Designing a minibinder against an immunity 8 family protein

The target is an immunity 8 family protein from Actinomycetota.

Target sequence: MKAVIRSLMSVDVDDLPSWAPEDDRWSLGLRILAGPDDGPGEESFDLTVCSLSWMTDQVRKDGVFAGRHHLIVEWYDWPLIEAHVRRRVATCEGADWAEVAAKIGRFAYWEFEDYVE

Starting binder sequence: MTAEEKLLIKEQFMNRYRELRAQGLSPKQAHRKLREEVDVFAATYPEEKDRHTVVFIFLDVIDWFRAQQ

Here is the predicted structure of the unmutated complex.
């Protein structure tokens, strides 16, 4: 079983291809809506896409930033970001959806991540 | 979608999550059941942007409840 990306969207930005950050200190909440390649449904996987300058500011706040579920890029280039995300999701394969989703969770925050039970 | 409408949706999702927990569902079970109901509710919006906003509100509600644990 593999994943199909059903949508890439952001609540911060109406049109990802045409978006332009105001300066070089930017971040973007990217939501990946993905579901099984052999069935219906979708779940959410959230990724923060950000510039090096923005990440430097985060590190400087407390001297450390864990960086989980972040994609750091030099500049905002939607074709590059989209291609990277699609490639990463395409390598996530498993016996069932939970295994596939957990693999996507290695780089994007899965909505069911880390439930105890 | 207006700020008032978003607030009403948020309150509805919070109340429904509490109701599911009161029925004996675990946090994960309540999250999954509510996600199914939210997807049906989001489908009633004709514009894709509004459907995504509904799902975003839902996930913020889930994150809030998980932070209370």
């Amino acid at each position: 079983m593999k994943a199909v990306i059903r949508s890439l969207m952001s609540v911060d930005v109406d049109d990802l291809p045409s978006w332009a950050p105001e300066d070089d200190r930017w971040s973007l909440g990217l939501r990946i809506l993905a579901g099984p390649d052999d069935g219906p449904g979708e779940e959410s996987f959230d990724l923060t896409v950000c510039s090096l300058s923005w990440m430097t500011d985060q590190v400087r706040k407390d001297g450390v930033f864990a960086g989980r579920h972040h994609l750091i890029v030099e500049w905002y280039d939607w074709p590059l970001i989209e291609a990277h995300v699609r490639r990463r999701v395409a390598t996530c394969e498993g016996a069932d959806w939970a295994e596939v989703a957990a693999k996507i969770g290695r780089f994007a925050y899965w909505e069911f991540e880390d439930y105890v039970e | 979608m207006t700020a008032e409408e978003k607030l009403l949706i948020k309150e509805q999702f919070m109340n429904r999550y509490r109701e599911l927990r009161a029925q004996g569902l675990s946090p994960k079970q309540a999250h999954r059941k509510l996600r199914e109901e939210v997807d049906v509710f989001a489908a009633t919006y004709p514009e894709e942007k509004d459907r995504h906003t509904v799902v975003f509100i839902f996930l913020d509600v889930i994150d809030w409840f998980r932070a209370q644990q």

Every structure and outcome here is a computed prediction, and no binding was measured.

What happens with p.Asp39Asn, in the binder's second helix, where the aspartate has no steady contact with the target? Predicted affinity increases, and this design becomes the baseline. Asn39 hydrogen-bonds to the backbone of target Glu42, while binder Arg35 gains packing against target Glu42, Glu43 and Glu111. Removing a negative charge probably eases the approach to this acidic patch.

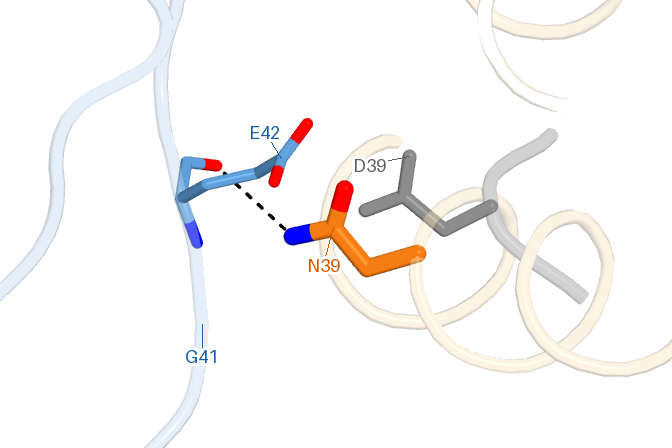
Binder p.Asp39Asn near target Gly41 and Glu42, with the old side chain gray, the new one orange and target residues blue. Throughout, dashed lines are the polar contacts of just the one model drawn; a bond that most other predictions lack is treated as absent in the text.

What about p.Asn39Lys together with p.Arg66Lys? Asn39 bonds to the target's Glu42 backbone; Arg66, in the third helix, bonds to the backbone of target Glu111 and Glu113 and rests against Tyr115. Predicted affinity decreases, so the baseline stands. Lys39 only grazes target Pro40 and Gly41. Lys66 keeps the Glu111 and Tyr115 contacts but trades Glu113 for a bond to Tyr109. Binder Arg35 also loses contacts with target Glu42, Glu43 and Ser44, which may explain the drop, though neither mutation can be blamed alone.

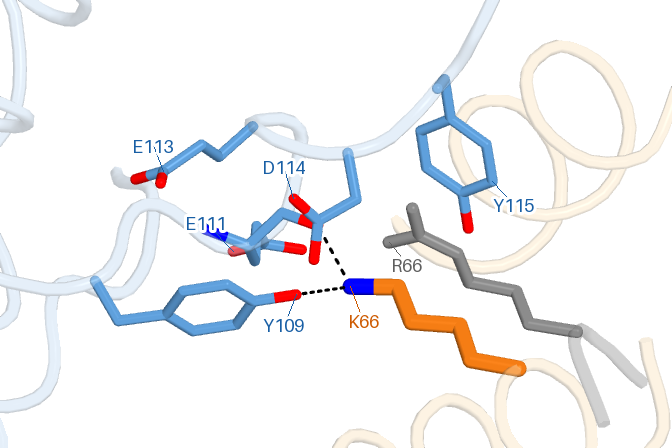
Binder p.Arg66Lys with target Tyr109, Glu111, Glu113, Asp114 and Tyr115.

How does p.Arg32Lys fare, given that this second-helix arginine forms a salt bridge with target Glu43 and packs against Phe112? Predicted affinity holds steady, and Arg32 stays. Lysine, also long and positive, reproduces both contacts, although binder Arg66 loses its bond to target Glu113.

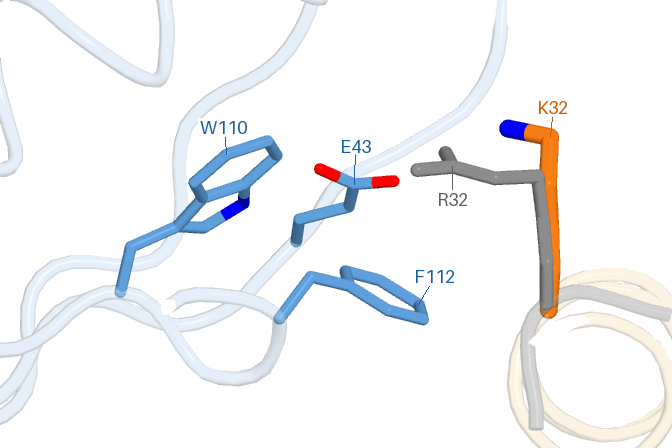
Binder p.Arg32Lys with target Glu43, Trp110 and Phe112.

Next, what does p.Val55His do in the third helix, where valine only brushes target Leu33, Glu42 and Ser44? The result is an increase in predicted affinity and a new baseline. His55 packs against Leu33 and Glu42 and hydrogen-bonds to the latter; its larger, polar ring seems to span a gap that valine leaves open. Binder Asn39 and Phe56 gain packing on target Glu42 and Ser10 respectively, while Arg35 gives up contacts with target Glu42 and Ser44.

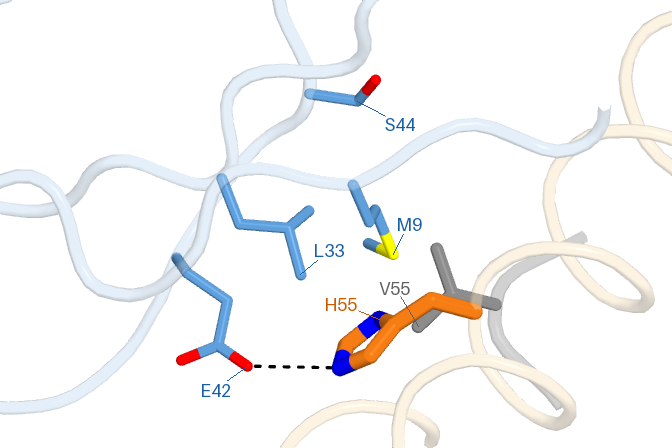
Binder p.Val55His with target Met9, Leu33, Glu42 and Ser44.

Suppose p.His52Phe and p.Phe56Asn come together, a helical turn apart? His52 bonds to target Ser7 and touches Met9, while Phe56 lies against target Met9, Ser10, Val11 and Arg31. Predicted affinity increases greatly, and both mutations enter the baseline. Phe52 now covers the patch Phe56 used to, and Asn56 hydrogen-bonds to Arg31. Binder Arg35 and Asn39 also gain contacts with target Glu42 and Gly41 respectively. The ring may fit better from position 52, leaving room for a polar partner to Arg31, but the credit belongs to the pair.

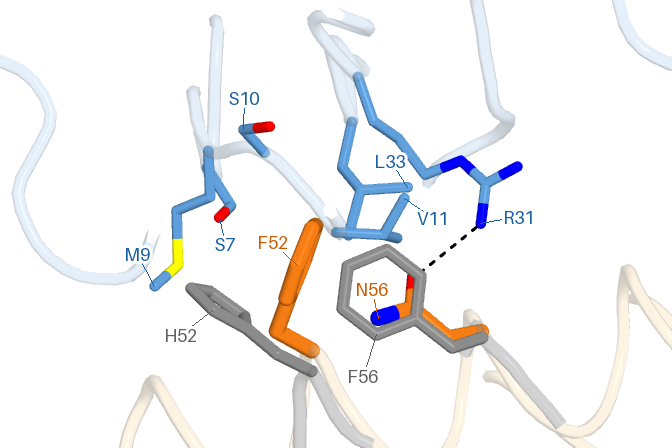
Binder p.His52Phe and p.Phe56Asn with target Ser7, Met9, Ser10, Val11, Arg31 and Leu33.

What does p.Arg32Lys do on this baseline, where arginine still meets target Glu43 and Phe112? Again predicted affinity is essentially unchanged, and arginine remains. This time lysine keeps only the Phe112 packing, suggesting that the salt bridge is dispensable.

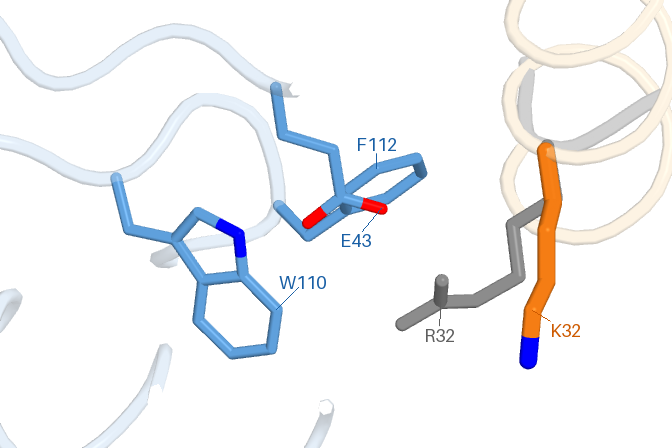
Binder p.Arg32Lys with target Glu43, Trp110 and Phe112.

How about the charge reversal p.Lys49Glu, at a third-helix lysine that skims target Asp14? Predicted affinity hardly moves, and the mutation is set aside. Glu49 has no lasting target contact, so it probably sits too far out for charge to matter.

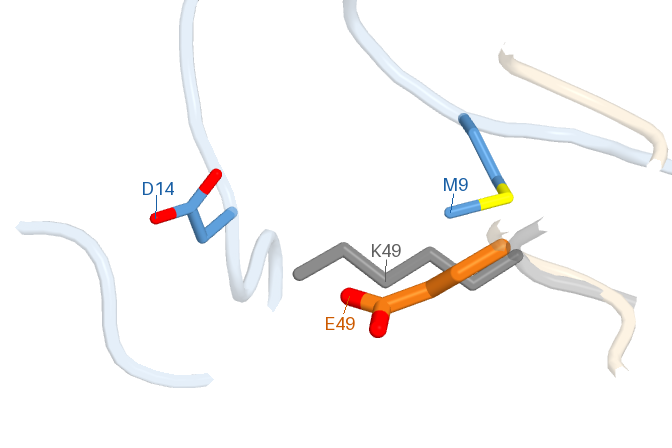
Binder p.Lys49Glu with target Met9 and Asp14.

What follows from p.Arg66Ala, when the arginine bonds to target Tyr109 and the Glu111 and Glu113 backbone, and leans on Tyr115? There is no real change in predicted affinity, and the baseline stays. Ala66 holds none of those contacts, so they do not explain the outcome. Perhaps their benefit is offset by the cost of fixing a flexible side chain in place.

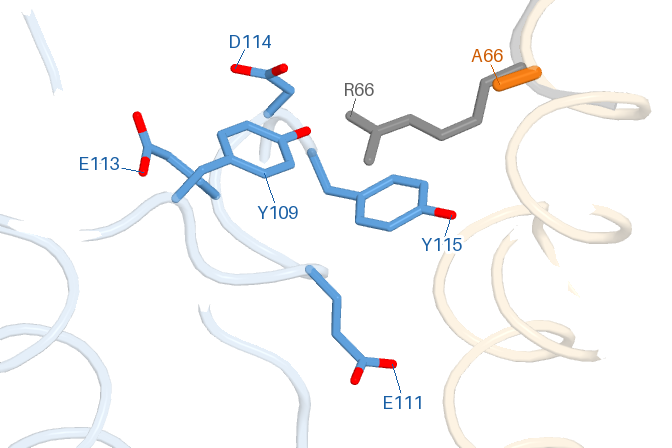
Binder p.Arg66Ala with target Tyr109, Glu111, Glu113, Asp114 and Tyr115.

And p.Leu59Met, where the third-helix leucine nestles against target Arg31, Ser44 and Glu111? Predicted affinity stays level, so leucine is kept. Methionine touches the same residues, and either nonpolar chain apparently fills the space.

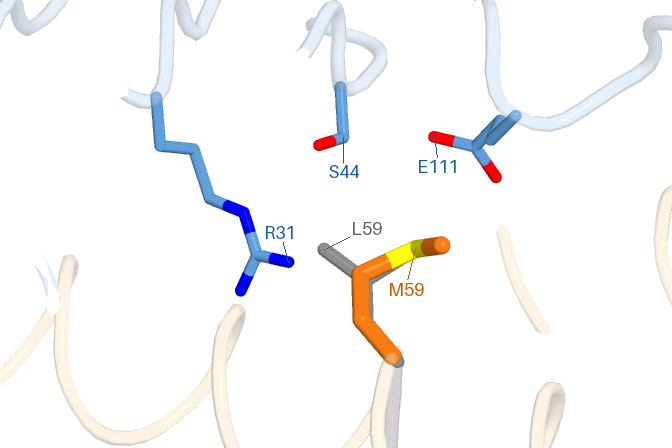
Binder p.Leu59Met with target Arg31, Ser44 and Glu111.

What does p.Arg66Met make of the arginine's place beside target Tyr109, Glu111, Glu113 and Tyr115? The design matches the baseline in predicted affinity without replacing it. Met66 keeps the Tyr115 packing and drops the hydrogen bonds, which again appear optional.

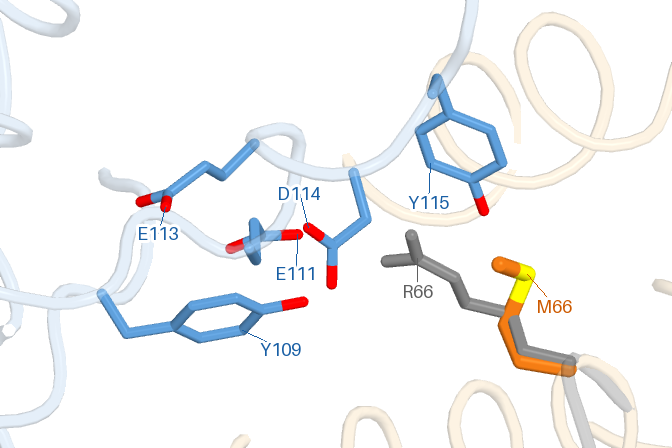
Binder p.Arg66Met with target Tyr109, Glu111, Glu113, Asp114 and Tyr115.

What of p.Ser26Asn, in a binder loop where serine just reaches target Glu117? Predicted affinity is about the same, and serine stays. Asn26 finds no stable partner, as might be expected at the interface's rim.

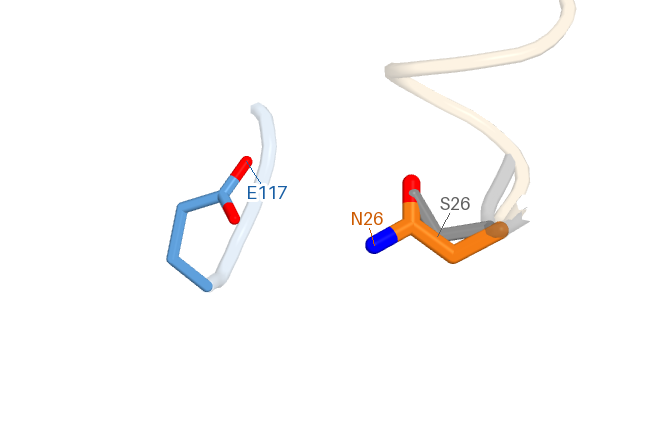
Binder p.Ser26Asn with target Glu117.

How does p.Asn39Ser compare, when asparagine packs against target Gly41 and bonds to the Glu42 backbone? Predicted affinity neither increases nor decreases appreciably, and Asn39 is retained. Serine makes its own hydrogen bond to Glu42, although binder His55 and Arg66 lose theirs to target Glu42 and Tyr109 respectively. A short, neutral, polar side chain seems sufficient.

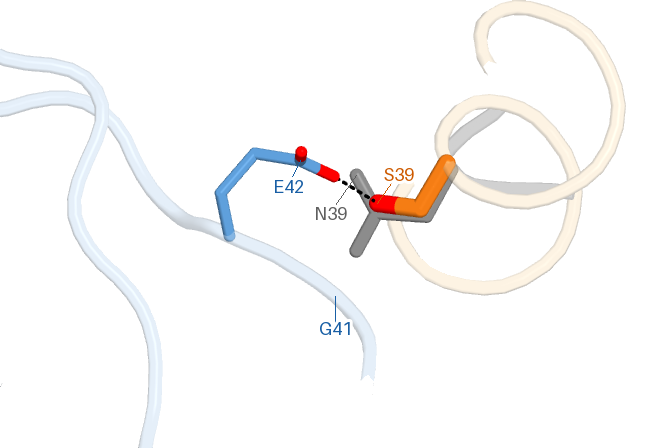
Binder p.Asn39Ser with target Gly41 and Glu42.

What happens when p.Lys49Asn replaces the lysine that grazes target Asp14? The baseline stands, with predicted affinity little altered. Asn49 brushes target Met9 instead. Binder Arg35 loses packing on target Glu42, and binder Glu48 its bond to target Ser7, apparently at little cost.

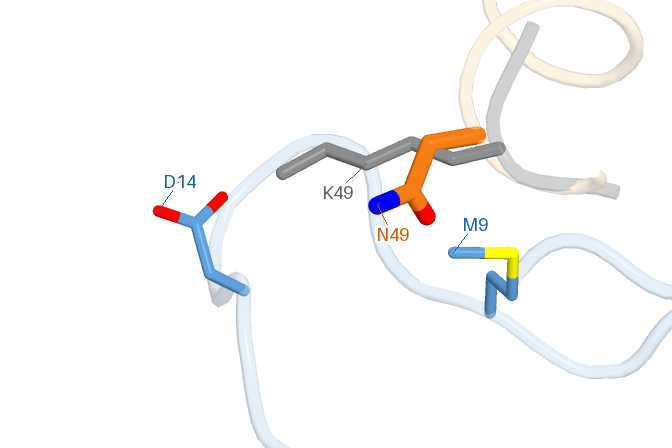
Binder p.Lys49Asn with target Met9 and Asp14.

Now take p.Lys49Gly with p.Arg66Tyr: what comes of changing both the lysine near target Asp14 and the arginine against target Tyr109, Glu111, Glu113 and Tyr115? Predicted affinity stays much as it was, and neither is adopted. Gly49 makes no steady contact, while Tyr66 packs against Tyr115 and bonds to the target's Asp114 backbone. Position 66 looks tolerant, which hints that Lys39 caused the earlier lysine pair's decrease.

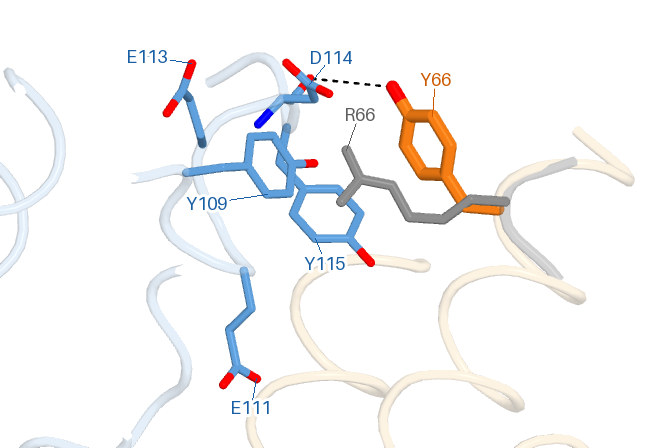
Binder p.Arg66Tyr with target Tyr109, Glu111, Glu113, Asp114 and Tyr115.

What about p.Arg35Phe, in the second helix? The arginine forms a salt bridge with target Glu111, bonds to the Glu42 backbone, and packs against Glu42, Glu43 and Phe112. Predicted affinity decreases sharply, and Arg35 stays. The variant cannot be placed reliably on the target, so its contacts are unknown. Presumably a bulky, uncharged ring cannot replace a positive hydrogen-bond donor among these glutamates.

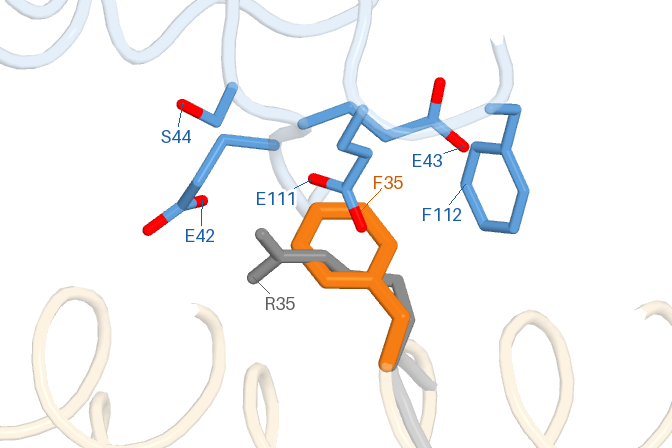
Binder p.Arg35Phe, laid onto the baseline's pose, with target Glu42, Glu43, Ser44, Glu111 and Phe112.

What does p.Ser26Phe do at the loop serine that lightly touches target Glu117? Predicted affinity shows no clear shift, and serine remains. Phe26 makes no steady contact, so its ring probably has nothing to rest against.

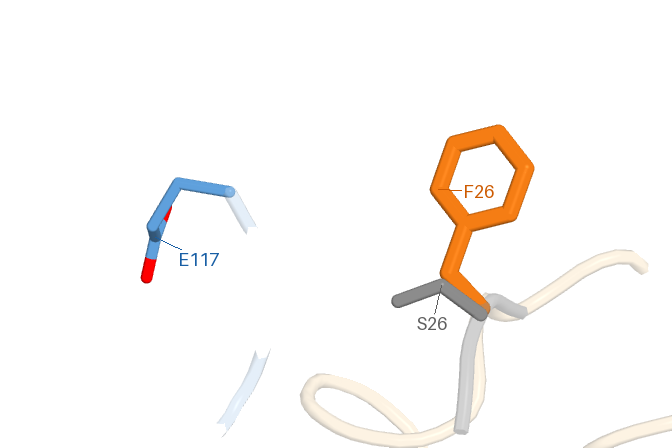
Binder p.Ser26Phe with target Glu117.

The best design overall carries p.Asp39Asn, p.His52Phe, p.Val55His and p.Phe56Asn. Its predicted affinity is far above the starting binder's, and its interface is modelled with confidence.

Final binder sequence: MTAEEKLLIKEQFMNRYRELRAQGLSPKQAHRKLREEVNVFAATYPEEKDRFTVHNIFLDVIDWFRAQQ

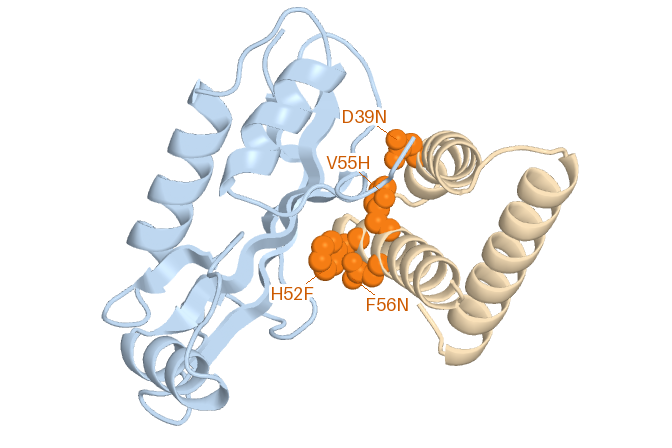
The whole final complex, with the target pale blue, the binder pale orange and side chains that differ from the start as orange spheres.

So what does this target want? Along the binder's second helix, the predictions favor arginine at 35, among target Glu42, Glu43 and Glu111, and a short, neutral, polar residue at 39. Position 32 takes arginine or lysine against target Phe112. Binder Lys28 and His31 also line the interface, both against target Tyr115, but go untested.

Along the third helix, they favor the pairing of Phe52, over target Met9, Ser10 and Val11, with Asn56, bonded to target Arg31. They also favor histidine at 55, reaching target Leu33 and Glu42, and accept leucine or methionine at 59. Binder positions 26, 49 and 66 tolerate varied side chains, with no predicted gain. The choices to avoid are phenylalanine at 35 and aspartate, and possibly lysine, at 39.